# Design review: an antibody Fv against a DUF86 domain-containing protein

Target, a DUF86 domain-containing protein: MDENRVLRIIDKIDKYLDELNSIIPKTYDEYEISISYKRACERLLQISLESVLDICNLLISSLKLGLPSDEEDGFKKLAAKKIISEKMRLKLIEMKKMRNVLVHRYGEIKDAEVYDSLTENLEDFETFKEEILKFLKRK

Starting Fv: VH: QITLKESGPTLVKPTQTLTLTCTFSGFSLAKGGVAVSWIRQPPGKALEWLASIWSINLNLYNPSLKSRLTVTKDTSKNQVVLTMTNMDPVDTATYYCAREKAWSFDYWGQGTLVTVSS VL: DIQMTQSPSSLSTSVGDRVTITCRASQDVADWFAWYQQKPGKAPKLLIYDADTLQSGVASRFSGSGSGTDFTFTISSLQPEDVATYFCQQGWSESDTFGQGTKLEIK

The two are predicted to dock like this:
Amino acid sequence: MDENRVLRIIDKIDKYLDELNSIIPKTYDEYEISISYKRACERLLQISLESVLDICNLLISSLKLGLPSDEEDGFKKLAAKKIISEKMRLKLIEMKKMRNVLVHRYGEIKDAEVYDSLTENLEDFETFKEEILKFLKRK
Amino acid sequence: QITLKESGPTLVKPTQTLTLTCTFSGFSLAKGGVAVSWIRQPPGKALEWLASIWSINLNLYNPSLKSRLTVTKDTSKNQVVLTMTNMDPVDTATYYCAREKAWSFDYWGQGTLVTVSS
Amino acid sequence: DIQMTQSPSSLSTSVGDRVTITCRASQDVADWFAWYQQKPGKAPKLLIYDADTLQSGVASRFSGSGSGTDFTFTISSLQPEDVATYFCQQGWSESDTFGQGTKLEIK
């Protein structure tokens, strides 16, 4: 398994989260009126979410956990192998849903949903990183 | 400085609904990564986890009690509210709220004893 | 639910003695595992998380080990202030569960 690829993606997530923390407006009103903040926050959140999913897919492939039938089945495989907790599996489902909203898969982006994710979920990336690093140390 | 404190009635009659509030300071549910959890302990008995509420739309409940439990939050007030329906004398316990981080309970309130008696 | 079974249920020993408490999970919880201390009339206090990591501010005489299903908690040299009930907890599953506790007393 290529631990260095996983660690490089974690480093990218750290950078994206630092950038997000520096630019997130303090209020929804400030966020809603600024096109520049909205586009920057949307993009940084999107690539952070994609990086989390990239780590999941990389681990499934390099540990040969079997081809998942869908992304949520991939999260089940990771939890079954104790790479992540069951609580993290449930959080990853919510992260996948937000990624899908941001790529316009099911309609227009709703600014309130993005802002809620930026204000309520940002440290969940840190919890994910900690579980992955803990798994890497166990070997 | 992280603190949590439970408040609500200390005496409840059988069949009534218990409502407890956890007021906390020194951390926020707004940014995620932590939860506030409710845990009870009947006198002289083991701890029993009841529910956890996270910053995201993820509320977890003890499966044996799920139909009776609801947790809600008010992030702006740093409060979490537990509602437990159809109280019975076996529900007499000290009720704690605690902060959950990295799947452990690192800070606890002092607890409140709730007695269920006619 | 994952059952957590502690042994022994109570223990009486002397100041300075080494104390060992074990906990078994009914299924693999890896190292999502913690130990707590609870003194009479007080809230629990986290001592050890991730099976073997000492919480900040906790005395170094406390230690934990194990992974998977079998976990051990040790006090290297019992002190008078260590009289308490100790219990384990798993955090891997979406339903947190605790051991029934071990009451520790001084002879």
């Amino acid at each position: 398994m290529d631990e260095n690829r996983v660690l490089r993606i974690i480093d990218k997530i750290d950078k994206y989260l630092d950038e997000l923390n520096s630019i997130i407006p303090k209020t929804y009103d400030e966020y809603e009126i600024s096109i520049s903040y909205k586009r920057a926050c949307e993009r940084l959140l999107q690539i952070s979410l994609e990086s989390v999913l990239d780590i999941c897919n990389l681990l499934i492939s390099s540990l040969k956990l079997g081809l998942p039938s869908d992304e949520e089945d991939g999260f089940k495989k990771l939890a079954a192998k104790k790479i992540i907790s069951e609580k993290m599996r449930l959080k990853l489902i919510e992260m996948k849903k937000m990624r899908n909203v941001l790529v316009h898969r099911y309609g227009e982006i709703k600014d309130a949903e993005v802002y809620d994710s930026l204000t309520e979920n940002l440290e969940d990336f840190e919890t994910f990183k900690e579980e992955i690093l803990k798994f890497l140390k166990r070997k | 400085q992280i603190t949590l404190k439970e408040s609500g009635p200390t005496l409840v009659k059988p069949t009534q609904t218990l409502t407890l509030t956890c007021t906390f300071s020194g951390f926020s549910l707004a940014k995620g990564g932590v939860a506030v959890s409710w845990i009870r302990q009947p006198p002289g008995k083991a701890l029993e986890w009841l529910a956890s509420i996270w910053s995201i739309n993820l509320n977890l409940y003890n499966p044996s009690l799920k139909s009776r439990l609801t947790v809600t939050k008010d992030t702006s007030k740093n409060q979490v509210v537990l509602t437990m329906t159809n109280m019975d004398p076996v529900d007499t316990a000290t009720y704690y709220c605690a902060r959950e981080k990295a799947w452990s309970f690192d800070y606890w309130g002092q607890g409140t004893l709730v007695t269920v008696s006619s | 639910d994952i059952q957590m079974t502690q042994s022994p249920s109570s223990l009486s020993t002397s100041v300075g003695d080494r104390v060992t408490i074990t906990c078994r999970a009914s299924q693999d919880v890896a190292d999502w595992f913690a130990w707590y201390q609870q003194k009479p009339g007080k809230a629990p206090k986290l001592l050890i998380y991730d099976a073997d990591t000492l919480q900040s501010g906790v005395a170094s005489r406390f230690s934990g080990s194990g992974s998977g299903t079998d976990f051990t908690f040790t006090i290297s040299s019992l002190q008078p202030e260590d009289v308490a009930t100790y219990f384990c907890q798993q955090g891997w599953s979406e339903s947190d569960t605790f051991g029934q506790g071990t009451k520790l007393e001084i002879k």

The site was mostly helical and rich in charge, spanning target residues from A79 to E94 and from T119 to R138. The heavy loops faced target K87, L90, K91, E131 and the acidic stretch around E120. The light loops covered target K82 through K87 and reached K134 and R138.

Numbering is sequential along each chain, and binder residues are marked heavy or light. Nothing was assayed: all structures and effects on binding are a model's predictions.

## 1. Heavy position 33

The first candidate swapped G to R at heavy position 33, in CDR-H1, where the glycine backbone hydrogen-bonded to target D124. Predicted binding was far weaker, and the starting Fv remained the template. The complex could not be placed reliably. Despite the acidic surroundings, there may have been no room for arginine, or the loop may have needed glycine's flexibility.

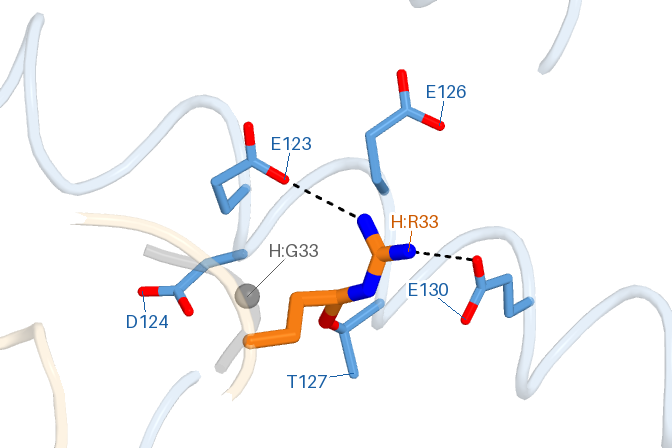
G to R at heavy position 33 near target E123, D124 and T127, with the old side chain gray, the new one orange and target residues blue. Here and below, any dashes link polar atoms that lie close in one sampled model; the discussion ignores those that don't recur across predictions.

## 2. Heavy position 103 and light position 92

Two swaps came together: W to N at heavy position 103 (CDR-H3) and W to L at light position 92 (CDR-L3). Heavy W103 had rested against target K87 and E131, hydrogen-bonding to the latter. Light W92 had covered target A79, K82, S85 and E86 and bonded to the backbones of I84 and E86.

The candidate was predicted to bind better and became the template. Heavy N103 kept the bond to target E131, while light L92 kept only the K82 contact and E86 backbone bond. Light D28 lost its backbone bond to target K82, and heavy K31 eased off target E123. These thinner contacts did not explain the gain. A small polar residue may have suited the charged surface around target E131, but neither swap was tested alone.

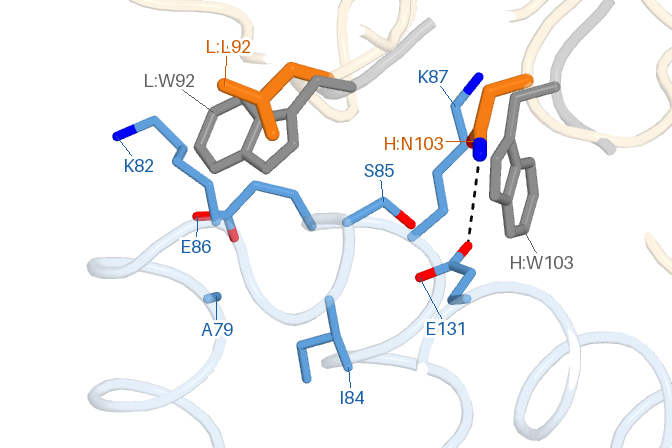
W to L at light position 92 and W to N at heavy position 103, with target K82, E86, K87 and E131.

## 3. Light position 93

S to T at light position 93 added a methyl group to a CDR-L3 residue that only grazed target E86 and K87. Predicted affinity held about level, and the template was kept. The threonine leaned on target E86, heavy L60 gained contact with target L90, and light D50 lost its packing against target K134. These small shifts may have cancelled out.

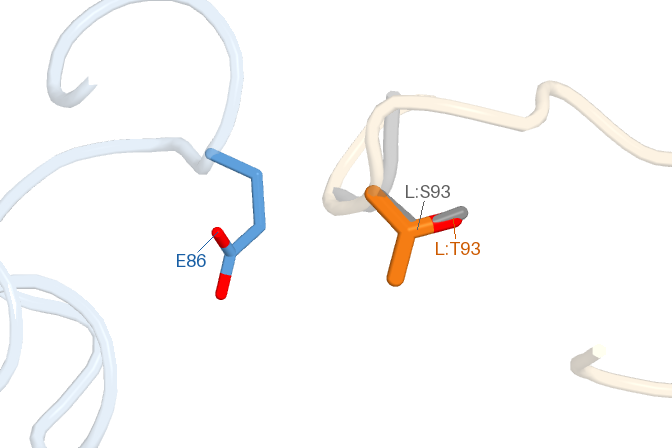
S to T at light position 93, beside target E86.

## 4. Heavy position 33 and light position 32

This candidate paired G to R at heavy position 33 with W to N at light position 32, in CDR-L1. The glycine had bonded to target D124, and the tryptophan had spanned target K82, I84, S85, E131 and K134. The modelled interaction got much weaker, and both swaps were dropped. No dependable arrangement emerged. The arginine had been damaging alone, so any added cost of losing the ring was unknown.

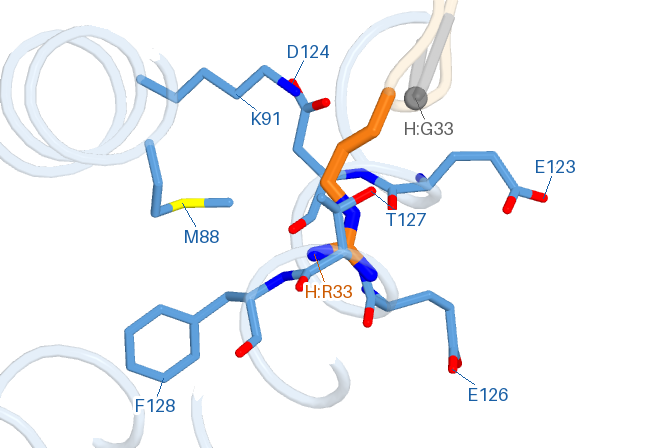
G to R at heavy position 33, overlaid on the template's pose near target K91, D124 and F128.

## 5. Heavy position 60 and light position 30

L to I at heavy position 60 (CDR-H2) accompanied A to Q at light position 30 (CDR-L1). The leucine had brushed target K87 and L90, and the alanine had sat against target K82. Predicted affinity fell sharply, leaving the template unchanged. The pose was too uncertain for contacts to be read. Glutamine might have crowded target K82, or isoleucine's branching near the backbone might have disturbed its loop.

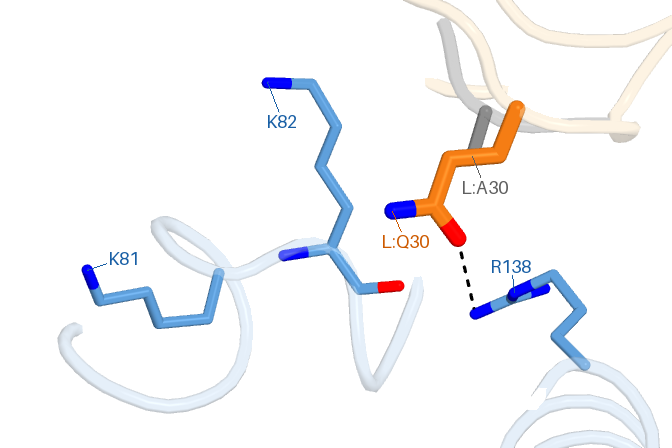
A to Q at light position 30, with target K81, K82 and R138.

## 6. Light positions 28 and 31

CDR-L1 took two aromatic residues: D to W at light position 28 and D to Y at light position 31. Light D28 had touched target K82, while light D31 had formed salt bridges with target K134 and R138. The pair was expected to hurt considerably and was set aside.

Light W28 still met target K82, and light Y31 lay against target K134 and R138, but the salt bridges were gone and light W32 lost contact with target K134. Removing two acids at once beside this basic patch may have cost too much, though the loss could not be assigned to either swap.

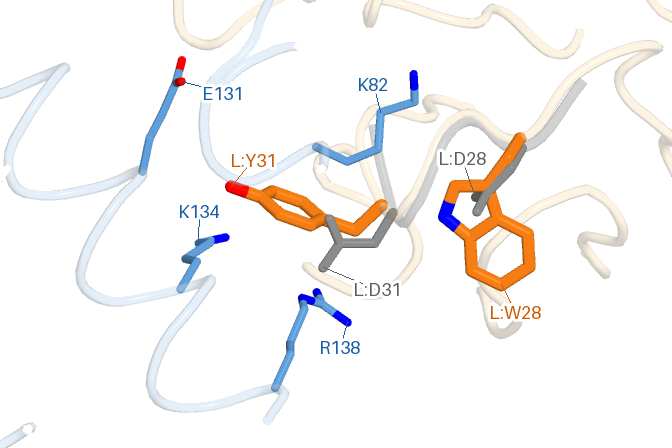
D to W at light position 28 and D to Y at light position 31, with target K82, K134 and R138.

## 7. Heavy position 31

K to F at heavy position 31 replaced a CDR-H1 lysine that skimmed target T119, E120 and E123. Predicted binding was essentially unchanged, so the lysine stayed. The ring settled against target T119. That such different side chains fared alike suggested that little depended on this one.

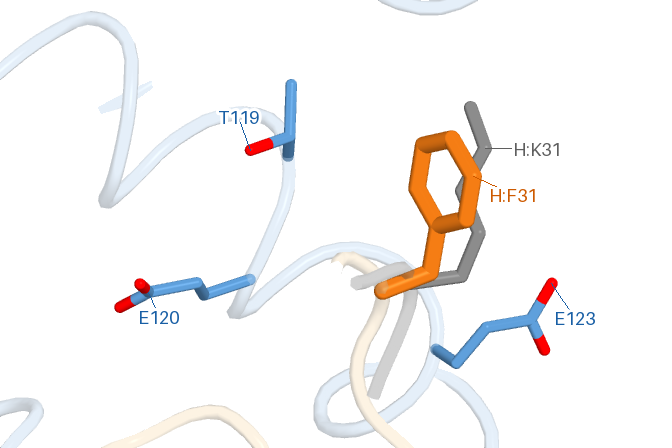
K to F at heavy position 31, near target T119, E120 and E123.

## 8. Heavy positions 55 and 100

The swaps were S to Y at heavy position 55 (CDR-H2) and E to R at heavy position 100 (CDR-H3). The serine had hydrogen-bonded to the backbone of target E120, and the glutamate had paired with target K87. This candidate was predicted to bind far worse and was not kept. It had no well-defined placement. Arginine probably repelled target K87, and tyrosine may not have fitted so close to the target backbone; either could have sufficed.

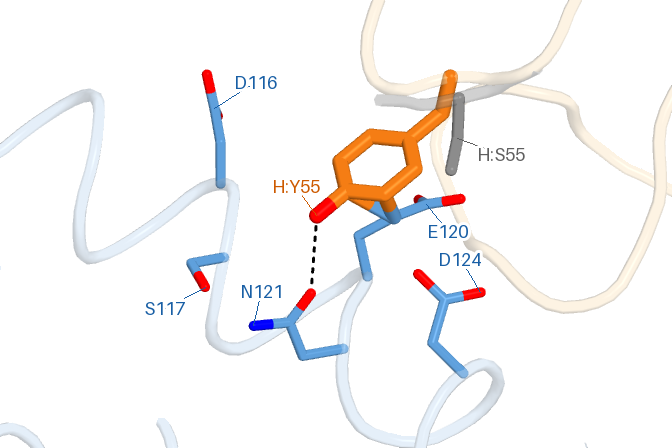
S to Y at heavy position 55, among target E120, N121 and D124.

## 9. Heavy position 33 and light position 32

Here G to R at heavy position 33 came with W to A at light position 32. The glycine had supplied the bond to target D124, and the ring had bridged both stretches of the site. Predicted binding was much weaker, and the template stood. The model could not settle on a complex. As in candidate 4, the arginine obscured whatever the tryptophan was worth.

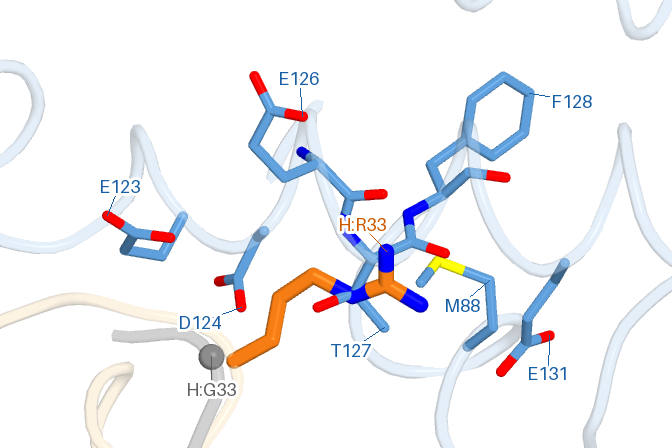
G to R at heavy position 33, superimposed on the template's pose beside target D124, T127 and F128.

## 10. Heavy positions 54 and 60

CDR-H2 received W to D at heavy position 54 and L to D at heavy position 60. The tryptophan had lain against target K91, with the leucine lightly touching target K87 and L90. Predicted affinity fell steeply, and neither swap was retained. No trustworthy contacts could be drawn. Nearby lysines did not make this pair of acids favorable, perhaps because their hydrocarbon stems and target L90 needed nonpolar cover.

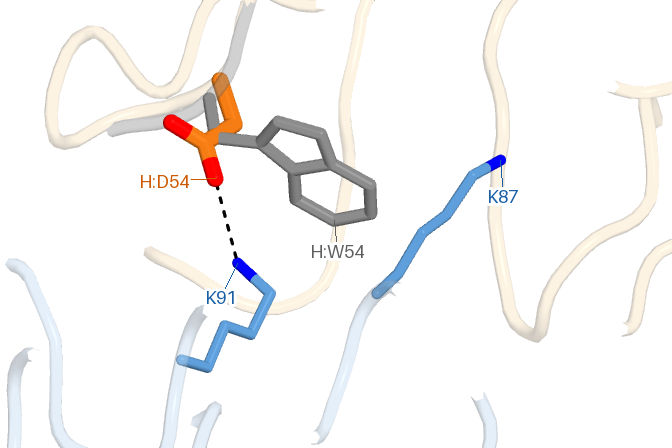
W to D at heavy position 54, with target K87 and K91.

## 11. Light positions 50 and 93

D to G at light position 50 (CDR-L2) was combined with S to R at light position 93. The aspartate had held target K134 through packing and a salt bridge; the serine had scarcely reached target E86 and K87. The modelled interaction got far weaker, so the template was unchanged. Light R93 formed a salt bridge with target E86, while light G50 made only faint contact with target K134. The new ion pair apparently could not offset the lost one, although a looser loop or arginine's bulk could also have mattered.

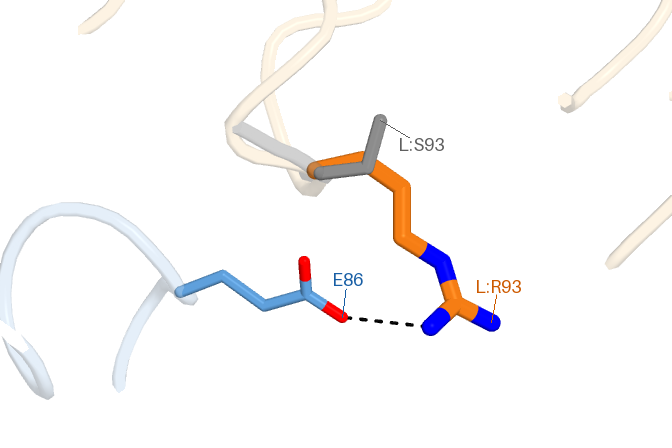
S to R at light position 93, beside target E86.

## 12. Light positions 94 and 96

This CDR-L3 candidate carried E to D at light position 94 and D to L at light position 96. Light E94 had touched target L90 and sat near the like-charged target E86, while light D96 had a salt bridge to target K87. The swaps were expected to hurt badly and were discarded. The pose was unresolved, but depriving target K87 of an acidic partner was a plausible cause. The shorter acid may also have fallen short of target L90.

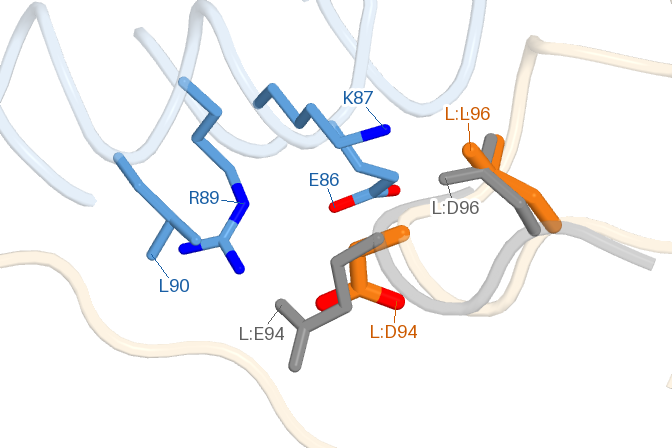
E to D at light position 94 and D to L at light position 96, with target E86, K87, R89 and L90.

## 13. Heavy position 102

A to K at heavy position 102 lengthened a CDR-H3 residue that had no consistent target contact. Predicted affinity rose, and this candidate became the template. The lysine only just reached target E130, and light D50 packed less closely against target K134. With so little new contact, attraction between opposite charges was the likeliest explanation.

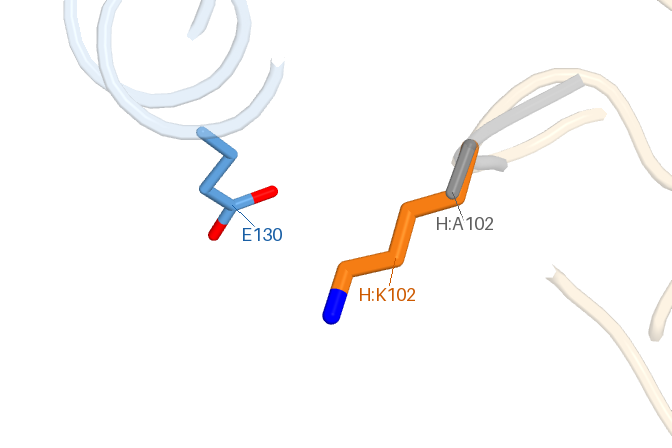
A to K at heavy position 102, near target E130.

## 14. Light positions 31 and 92

D to Y at light position 31 was joined by L to W at light position 92, a return to the starting residue. The aspartate had paired with target K134 and R138; the leucine had touched target K82 and bonded to the E86 backbone. Predicted binding was stronger, and both swaps entered the template.

Light W92 regained target A79, S85 and E86 packing and the I84 backbone bond. Light Y31 rested on target K134 and R138, while light W32 lost its K134 contact. Heavy K102 now formed a salt bridge with target E130, and light D28 and E94 gained backbone bonds to target K82 and E86, respectively. The broader tryptophan plausibly seated the loop better. Tyrosine had also appeared in the much weaker candidate 6, so its own effect remained uncertain.

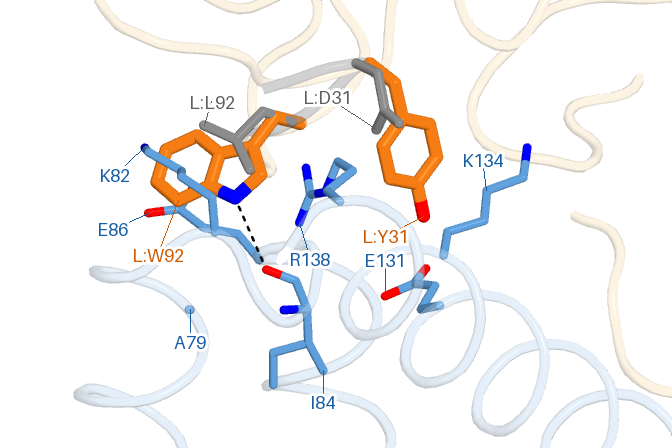
L to W at light position 92 and D to Y at light position 31, with target K82, I84, E86, K134 and R138.

## 15. Heavy position 33 and light position 94

G to D at heavy position 33 came with E to M at light position 94. The glycine had bonded to target D124. The glutamate had a salt bridge to target R89, a backbone bond to E86 and contact with L90. The candidate was predicted to bind much worse and was not adopted.

The pose shifted, leaving heavy D33 without a stable partner and light M94 grazing target R43, outside the site. Aspartate may have been repelled by target D124 or, like arginine, fitted poorly in place of glycine. The lost salt bridge could have added to the cost.

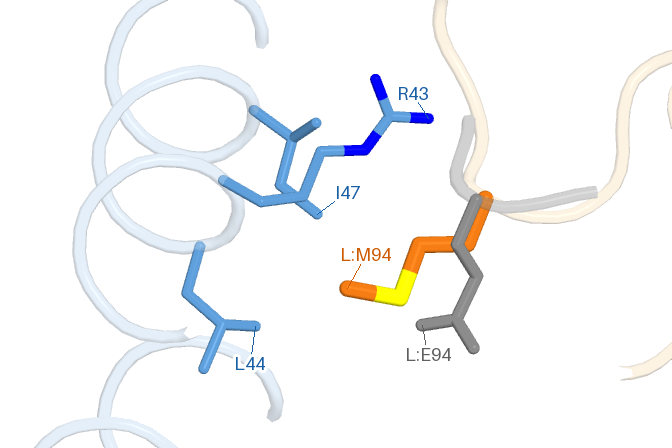
E to M at light position 94, with the template overlaid on the new pose near target R43, L44 and I47.

## What this target wanted from a binder

Candidate 14 was the best overall: VH: QITLKESGPTLVKPTQTLTLTCTFSGFSLAKGGVAVSWIRQPPGKALEWLASIWSINLNLYNPSLKSRLTVTKDTSKNQVVLTMTNMDPVDTATYYCAREKKNSFDYWGQGTLVTVSS VL: DIQMTQSPSSLSTSVGDRVTITCRASQDVAYWFAWYQQKPGKAPKLLIYDADTLQSGVASRFSGSGSGTDFTFTISSLQPEDVATYFCQQGWSESDTFGQGTKLEIK

It was predicted to bind far better than the start, with a confidently modelled interface. It differed by A to K at heavy position 102, W to N at heavy position 103 and D to Y at light position 31.

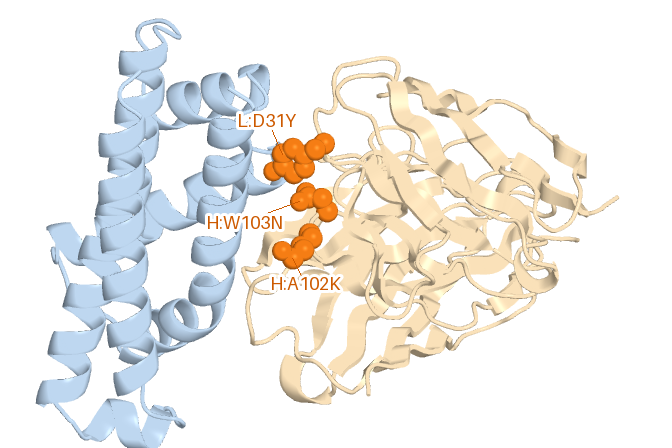
The final complex, with the target pale blue, the binder pale orange and side chains that differ from the start as orange spheres.

The predictions favored aromatic packing flanked by matched charges. Light W32 and W92 covered the target loop from K82 to S85, while heavy W54, I56, L58 and L60 gave nonpolar cover around target L90 and K91. Acids at heavy 100 and light 96 paired with target K87, light D50 with target K134, and light E94 with target R89. Lysine at heavy 102, facing target E130, was the only gain isolated by a single swap.

They also favored keeping glycine at heavy 33 and, less certainly, small residues at heavy 55 and light 30 and asparagine at heavy 103. Heavy 31 tolerated phenylalanine and light 93 threonine, without gain. The predictions went most clearly against arginine at heavy 33. They also disfavored removing the acids at heavy 100 or light 50, 94 and 96, replacing both CDR-L1 aspartates with aromatics, and making the nonpolar CDR-H2 patch acidic, though those warnings all rested on paired swaps.